# Fitting a minibinder around a tyrosine on a DsbA-like protein

A tyrosine, with a broad ring to pack against and a hydroxyl for hydrogen bonding, marked the middle of this binding site. The target was a DSBA-like thioredoxin domain-containing protein from Bacteroidota, and the binder was a helical miniprotein of 78 residues. Every structure and outcome below came from prediction, so the effects on binding are presumably reasonable guesses and none was measured.

Target sequence: MKLIYVYDALCGWCYGFSPVITEFHQNHEEELDFEVLSGGMITGSRIGPIGEVAGYISKAYKDVERATGVTFGQSFLEDILEEGSAVFTSIPPAIALTVFKQHQPGQAVAFAARLQKAIYYDGIEPVDYEAYGELAAEFGLEPSSFVAEMKQNENLQRAREEFRRASGFGVTGFPTVLLQHNGQTTVLARGYMPLPRLEAAYQQAME

Starting binder: GTIGTLLFIVAVFYQDFANPPSPELVDNIIELVKEKFGKDKEHAKIIEKVLEVLEKVKKTLDVKLVEELIDYLEEEDQ

In silico complex, binder last:
């Protein structure tokens, strides 16, 4: 049985969902194979500086905090959101995830959560490749080697393949949780849900 | 440019529809578009279309309208 978590590192609701999917992974890692896919929310001509949407995000993040209990960090709110020049692109964190998965596929849920915390709590710029090397070092990988892998064209192509796979499942919003069991694909979650609801959806899909 | 910036704004807004935004948050996007582009004569028809669709989104919270708006903007960007 395979569980597919489709997310995007720039999705604030996925940041709020990180504690839920982390605990779900811990509860079910013995019976489920977990895969994390980057969805490619902000790519190509959609890429822009965060200041263009800061008026919206400065209100929307509070709904995420209220519903999920996560905290958006002061460094993100002041140094990234208020400052406004940081380029919002899903590409570098998607590359970081697919490089990380080649080294430690069993830790992909944890690394995805760490990427989101780095963006929304620590306040890293999404284009700061050195920052992703430092995150990989927390998992025992060599940071300069990790960054070098992120710059290889084949890893950009692997990230784009993940975007295509997510689209191929019909995923249009994040987070999305899919269960593959007995040749069938079931949607367990569309958008944020608390752990008890995700557990209930999983048990119902197993019947 | 203008179309690219509109596409960025709508794409960021679209991600929230898995957890649908309040009408107040839709108003926030409408006001953002008016403030940034309200006087852009070169793209006036495109901006008017964007605002018209966003007003329908405010009333219905129908994610398909946002998807259609993204498709429209991507076509105009070409």
């Amino acid at each position: 049985m395979k569980l597919i978590y489709v997310y995007d590192a720039l999705c604030g609701w996925c940041y709020g969902f990180s504690p839920v999917i982390t605990e779900f992974h811990q509860n079910h890692e013995e019976e489920l194979d977990f895969e994390v896919l980057s969805g490619g929310m902000i790519t190509g001509s959609r890429i822009g500086p965060i200041g263009e949407v800061a008026g919206y995000i400065s209100k929307a993040y509070k709904d995420v905090e209220r519903a999920t209990g996560v905290t958006f960090g002061q460094s993100f709110l002041e140094d990234i959101l208020e400052e406004g020049s940081a380029v919002f692109t899903s590409i570098p964190p998607a590359i970081a995830l697919t490089v990380f998965k080649q080294h430690q596929p069993g830790q992909a849920v944890a690394f995805a959560a760490r990427l989101q915390k780095a963006i929304y709590y620590d306040g890293i710029e999404p284009v700061d490749y050195e920052a992703y090397g430092e995150l990989a070092a927390e998992f025992g990988l060599e940071p300069s080697s990790f960054v070098a892998e992120m710059k290889q064209n084949e890893n950009l192509q692997r990230a784009r393949e993940e975007f295509r796979r997510a689209s191929g499942f019909g995923v249009t919003g994040f987070p999305t949780v899919l269960l593959q069991h007995n040749g069938q694909t079931t949607v367990l979650a569309r958008g944020y849900m608390p752990l008890p609801r995700l557990e209930a959806a999983y048990q119902q899909a197993m019947e | 440019g203008t179309i690219g910036t509109l596409l960025f704004i709508v794409a960021v807004f679209y991600q929230d529809f898995a957890n649908p935004p309040s009408p107040e948050l839709v108003d926030n996007i409408i006001e953002l578009v008016k403030e940034k582009f309200g006087k852009d004569k070169e793209h006036a028809k495109i901006i008017e279309k964007v605002l018209e669709v966003l007003e329908k989104v405010k009333k219905t919270l129908d994610v398909k309208l946002v998807e259609e708006l993204i498709d429209y903007l991507e076509e105009e960007d070409q």

The binder's first helix lay across the target's Ile42, Val53 and Tyr56 and reached toward Trp13 and the Thr172 loop. Its second helix also leaned on Tyr56, while its fourth met Ser45 and Arg46. Each mutant was built from the running best and compared with it, and changes always refer to the binder.

## Polar contacts of the first and fourth helices

The first mutant combined Asp16Tyr, Glu67Ser, Ile70Val and Glu74Lys. Asp16 had hydrogen-bonded to the target's Tyr56 and Glu74 had formed a salt bridge with its Arg46, while Glu67 and Ile70 only grazed Thr172 and Arg46, respectively. With these changes applied, contact with the target was predicted to weaken sharply. No reliable binding position emerged. Putting a positive lysine opposite an arginine may have hurt, as may the bulky ring at 16, but the changes could not be separated.

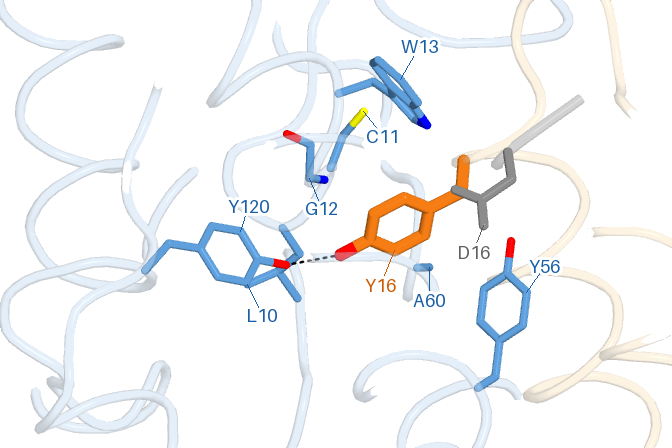
Asp16Tyr near the target's Trp13, Tyr56 and Ala60, with the old side chain in gray, the new one in orange and target residues in blue. The close-ups each come from a single predicted structure, whose polar contacts are dashed; the discussion ignores those that don't recur across predictions.

Next came Ile9Tyr, Tyr14Phe, Glu74Ile and Asp77Ala. Ile9 had rested on the target's Val53, Tyr14 had hydrogen-bonded to the Thr172 backbone, and the two acids had engaged Arg46 and Ser45. For this variant, predicted binding deteriorated badly. The model again could not place the binder with confidence, perhaps because three polar partners vanished together.

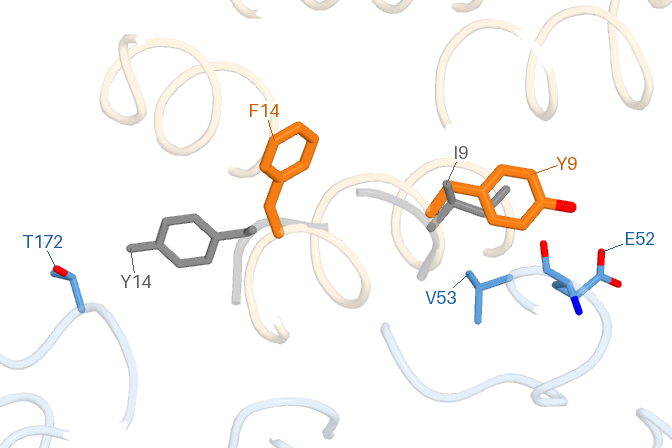
Ile9Tyr and Tyr14Phe, laid onto the earlier design's pose, with the target's Glu52, Val53 and Thr172.

Ala11Gly and Val12Ile altered neighbors that sat against the target's Arg46 and its Val53 and Ile57, respectively. The computed verdict on binding was that it worsened. Ile12 reached Ile42, Val53 and Tyr56, but Gly11 hardly met Arg46. Glycine tends to loosen helices, which made it a plausible suspect.

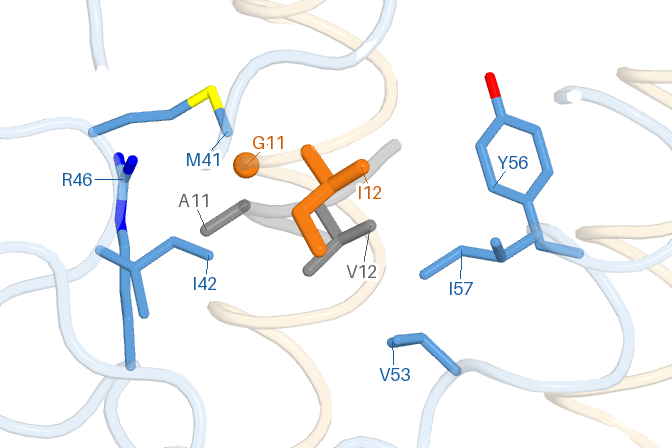
Ala11Gly and Val12Ile beside the target's Ile42, Arg46, Val53 and Tyr56.

## The edge near Thr172 and the third helix

Glu67Lys reversed the charge of a residue that just brushed the target's Thr172. Edited this way, the binder was expected to bind less strongly. The lysine kept no stable contact, though losing so faint a touch hardly explained the result.

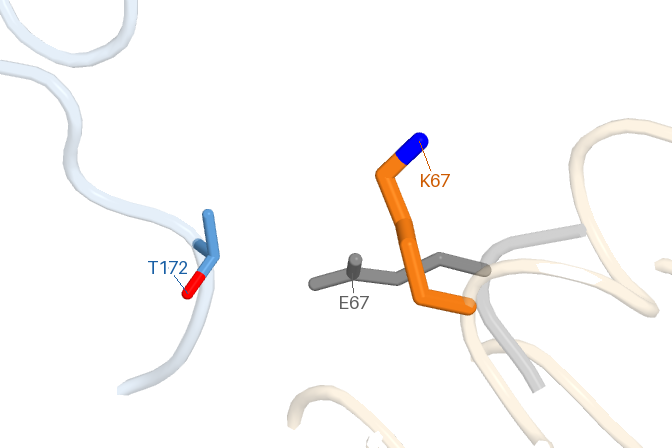
Glu67Lys and the target's Thr172.

Ile46Thr changed a residue in the binder's third helix that had no lasting contact with the target. When it was applied, modelled binding stayed about the same. The threonine also remained clear of the interface, and the starting design was kept.

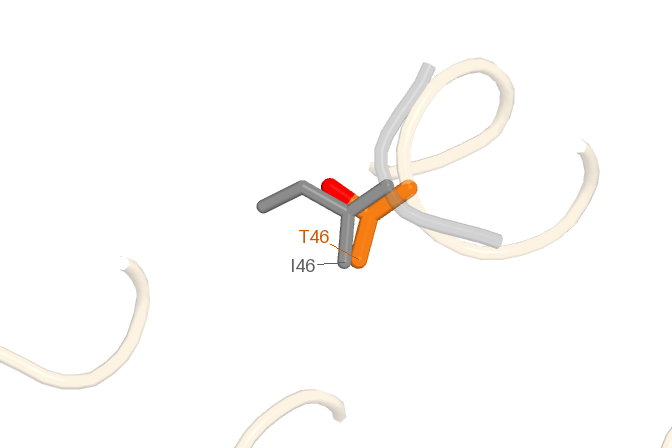
Ile46Thr, with no target residue close enough to be drawn.

## Along the first helix

Thr5Ile and Asp16Ala replaced a residue lying against the target's Glu52 and the hydrogen-bond partner of its Tyr56. For this pair, binding probably deteriorated. Ile5 still touched Glu52, but Ala16 now met Met41 and the backbone of Gly12 and Trp13, while the binder lost contacts with Arg46, Gly173 and Tyr192. The helix appeared to have shifted, possibly for want of the aspartate's hold.

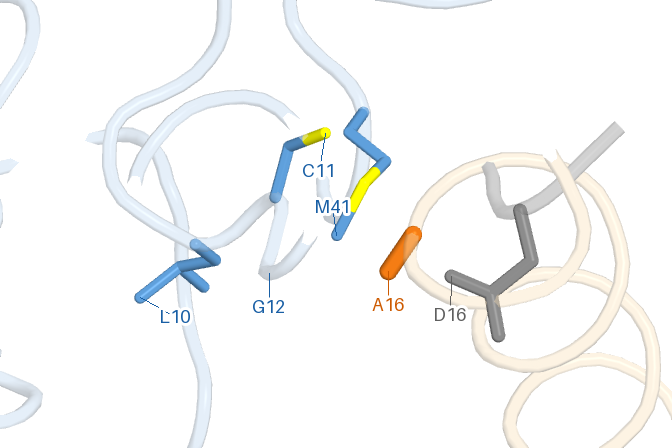
Asp16Ala, with the old binder laid onto the new pose, near the target's Cys11, Gly12 and Met41.

Ala11Trp and Glu67Gly changed the residues next to the target's Arg46 and Thr172. The predicted verdict was much worse binding. Gly67 had no stable contact. Trp11 touched Arg46 and hydrogen-bonded to the Met41 backbone, but the binder's Val12 came away from Val53 and Ile57, as though the large ring had propped the helix off the surface.

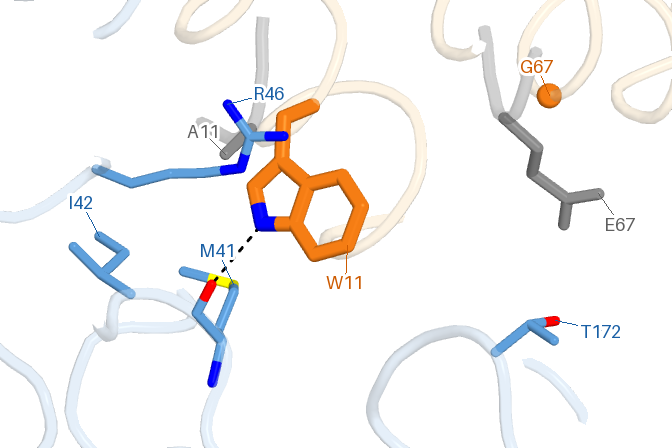
Ala11Trp and Glu67Gly with the target's Met41, Ile42, Arg46 and Thr172.

Tyr14Ile removed a ring that lay on the target's Thr172 and hydrogen-bonded to its backbone. With this change, the binder was predicted to hold the target less strongly. Isoleucine scarcely reached Thr172, and its shorter side chain, lacking a hydroxyl, seemed unable to do either job.

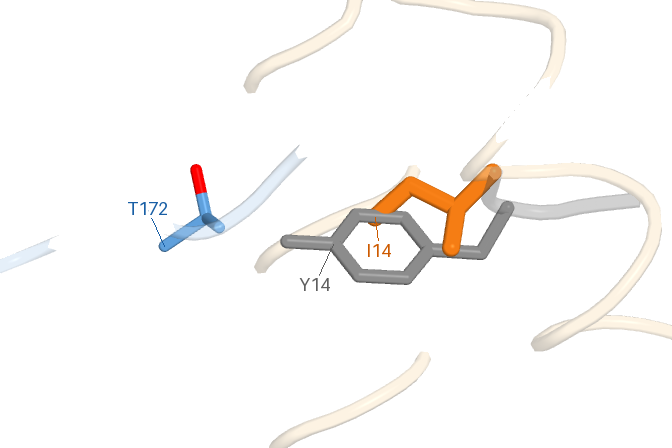
Tyr14Ile beside the target's Thr172.

Gln15Val and Asn19Leu made two polar residues hydrophobic. Gln15 had touched the target's Met41, and Asn19 had met Trp13, Gly191 and Tyr192, hydrogen-bonding to the last one's backbone. Once both were applied, modelled binding weakened. Val15 nestled against Cys11, Met41 and Ile42, and Leu19 still touched Trp13 and Tyr192, but the hydrogen bond was gone. Extra packing apparently did not make up for it.

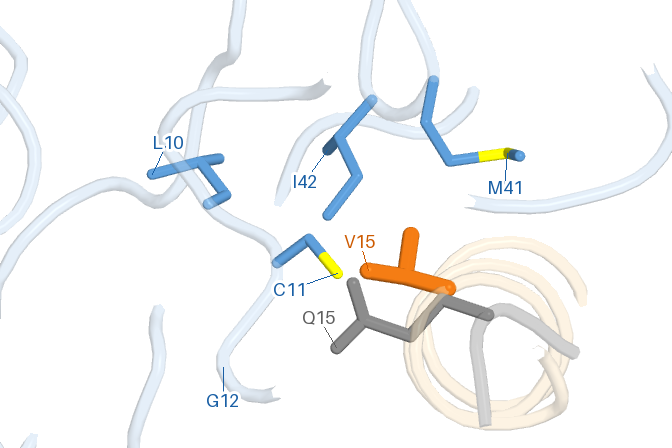
Gln15Val near the target's Cys11, Met41 and Ile42.

## The second helix

Glu24Lys flipped a charge at a position with no persistent target contact. For this variant, predicted binding improved, and it became the running best. Lys24 also stayed off the target, and the only addition was the binder's Gln15 touching Cys11. The contacts offered no clear explanation.

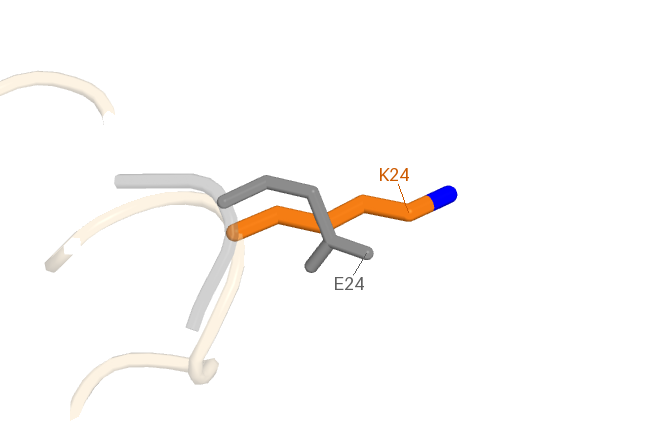
Glu24Lys, with no target residue near enough to be shown.

Lys36Asn replaced a lysine that lay against the target's Glu52 and formed a salt bridge with it. The modelled verdict was weaker binding. Asparagine, shorter and uncharged, only skimmed Glu52. New hydrogen bonds appeared elsewhere, but they seemingly could not replace the charge pair.

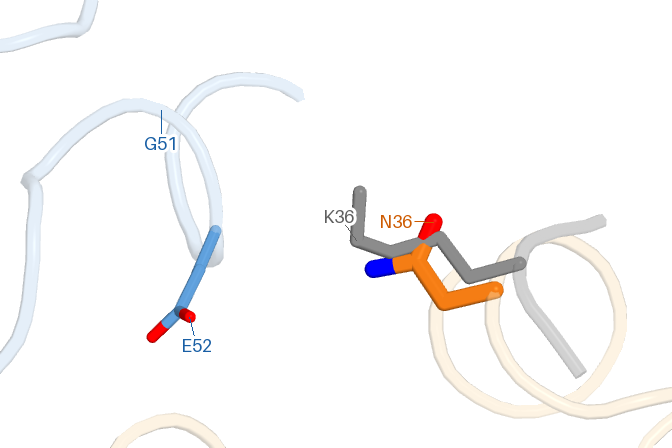
Lys36Asn with the target's Gly51 and Glu52.

## The Arg46 loop and the Trp13 rim

Ala11Leu enlarged the small residue facing the target's Arg46. So edited, the binder was expected to bind far less strongly. Leucine still touched Arg46, and the binder gained contacts with Phe174 while losing one with Gly173. Taken with the tryptophan mutant, this suggested too little room for a large side chain.

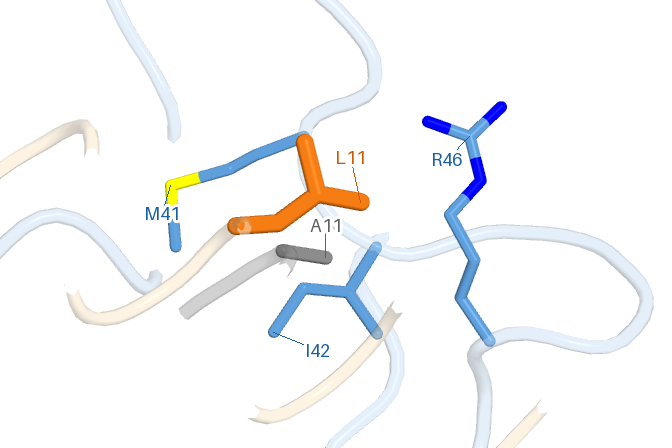
Ala11Leu against the target's Met41, Ile42 and Arg46.

Pro20Asn changed a loop residue with no regular target contact, and Asp77Glu lengthened an acid that by now only grazed the target's Ser45. When both were applied, binding was predicted to strengthen, making this the running best. Asn20 settled against Trp13, and Glu77 hydrogen-bonded to Ser45. The binder's Tyr14 moved its hydrogen bond to the Thr172 side chain, while Gln15 took up the backbone. A freer loop or a longer reach could each have helped.

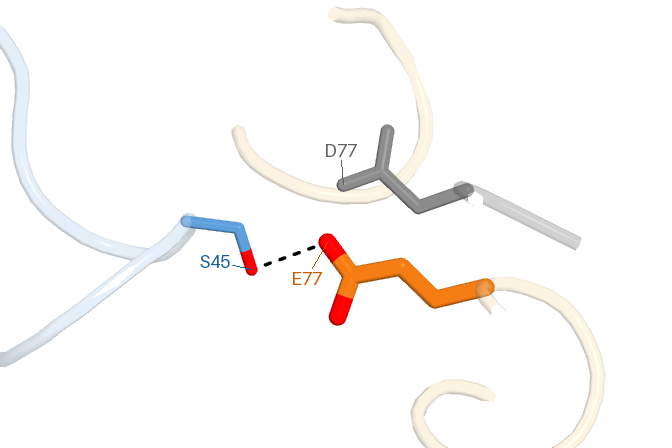
Asp77Glu and the target's Ser45.

## The hydrophobic patch beside Tyr56

Val12Ile was then tried alone, on a valine touching the target's Met41, Val53, Tyr56 and Ile57. For this variant, binding probably persisted unchanged, and the running best stood. Isoleucine kept those neighbors and added Ile42, so the pocket seemed to accept either residue. That pointed to Ala11Gly as the earlier pair's problem, although the background had since changed.

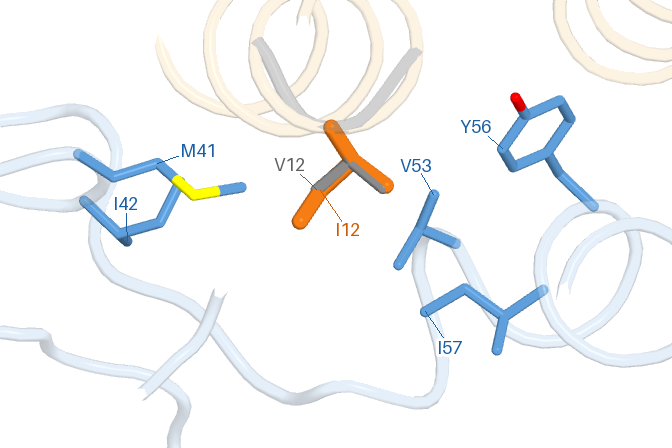
Val12Ile among the target's Met41, Ile42, Val53, Tyr56 and Ile57.

The next mutant joined Phe8Tyr, Ile9Met, Val12Ile and Leu32Asn. Phe8 had spread over a patch including the target's Ile42, Arg46, Ile50, Val53 and Phe88. Ile9 and Leu32 had touched Val53, and Val12 had filled the same pocket as before. The computed verdict was improved binding, and all four were carried forward.

Tyr8 kept only Ile42, Arg46 and Val53, while Met9 and Ile12 held their predecessors' contacts. Asn32 moved onto Gly55 and Tyr56, and both it and the binder's Asn28 hydrogen-bonded to the Tyr56 backbone. Those bonds may have secured the second helix, but no single change could be credited.

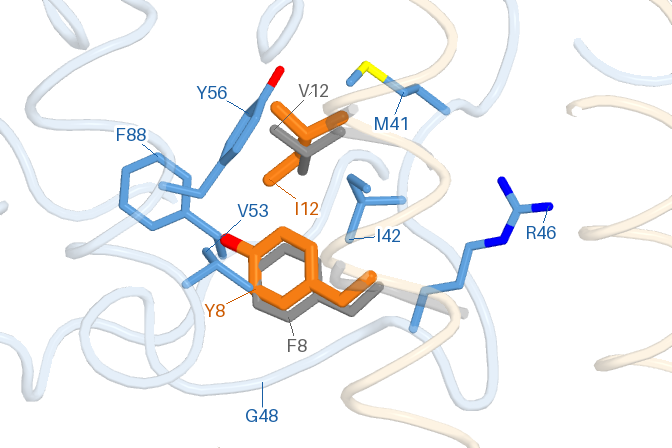
Phe8Tyr and Val12Ile near the target's Ile42, Arg46, Val53, Tyr56 and Phe88.

## Between Trp13 and Tyr56

Leu7Ile, Ala11Leu, Phe13Tyr and Asp16Glu came together. Leu7 had skimmed the target's Ser45 and Arg46, Ala11 had met Arg46, Phe13 had rested on Tyr56, and Asp16 now hydrogen-bonded to both Trp13 and Tyr56. With these changes, the binder was predicted to bind far less strongly. Ile7 and Leu11 touched Arg46 and Tyr13 stayed on Tyr56, but Glu16 lost both bonds and approached the like-charged Asp63. Repulsion there may have added to the cost already predicted for Ala11Leu alone.

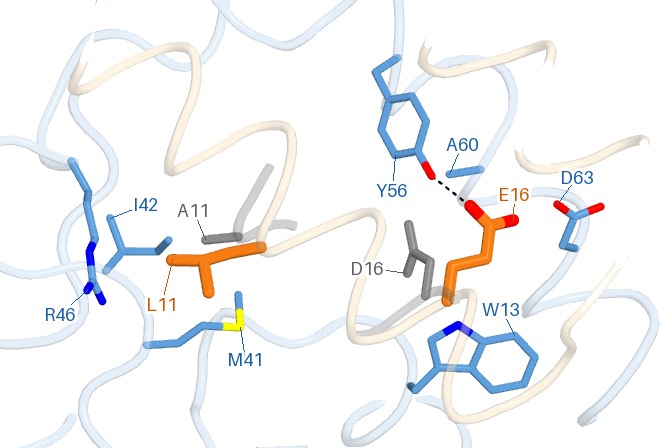
Asp16Glu and Ala11Leu with the target's Trp13, Arg46, Tyr56 and Asp63.

Asn19Met and Asn20Phe replaced two residues touching the target's Trp13, with Asn19 also hydrogen-bonding to the backbones of Phe174 and Tyr192. When they were applied, computed binding weakened. Met19 lay against Trp13, Gly191 and Tyr192, and Phe20 against Trp13 and Ala67, but the hydrogen bonds disappeared. As with leucine at 19, exposed backbone seemed to want a polar partner.

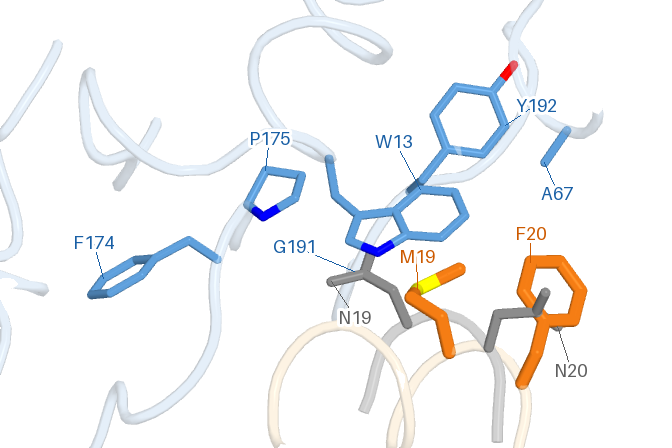
Asn19Met and Asn20Phe near the target's Trp13, Ala67, Phe174 and Tyr192.

Asp16Ala, this time alone, trimmed the side chain bridging the target's Trp13 and Tyr56. For this variant, predicted binding deteriorated. Alanine still touched Trp13 but made neither hydrogen bond, and the binder's Ile12 and Gln15 lost contacts with Met41 and Thr172, respectively. The aspartate probably helped position the whole helix.

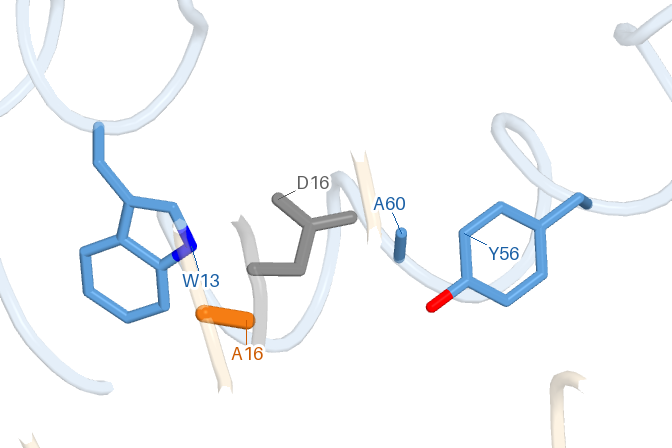
Asp16Ala with the target's Trp13, Tyr56 and Ala60.

## What the target wants

The best design carried Phe8Tyr, Ile9Met, Val12Ile, Pro20Asn, Glu24Lys, Leu32Asn and Asp77Glu. It was predicted to bind far better than the start, with a confidently modelled interface.

Final binder: GTIGTLLYMVAIFYQDFANNPSPKLVDNIIENVKEKFGKDKEHAKIIEKVLEVLEKVKKTLDVKLVEELIDYLEEEEQ

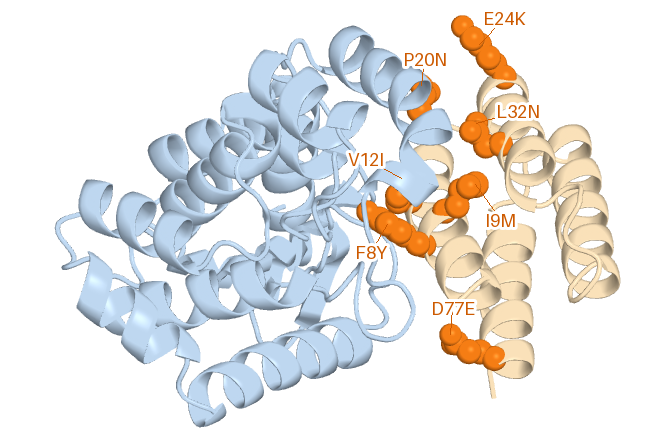
The whole final complex, with the target in pale blue, the binder in pale orange and side chains that differ from the start as orange spheres.

The predictions favored a hydrophobic strip on the target's Ile42, Val53 and Tyr56, built from binder positions 8, 9, 12 and 13, with valine or isoleucine at 12 and a small alanine at 11. Around it they favored polar groups of the right length: Asp16 between the target's Trp13 and Tyr56, Tyr14 on Thr172, Asn19 against exposed backbone and Lys36 opposite Glu52.

The best design also set Asn28 and Asn32 against the target's Tyr56 backbone, Asn20 on Trp13, Glu74 opposite Arg46 and Glu77 at Ser45, though none was tested alone. Lysine was favored at 24 and disfavored at 67, for unclear reasons. The predictions argued against bulk at 11, against replacing Asp16, and against trading the hydrogen bonds or salt bridge at 14, 19 and 36 for side chains that merely touch the target.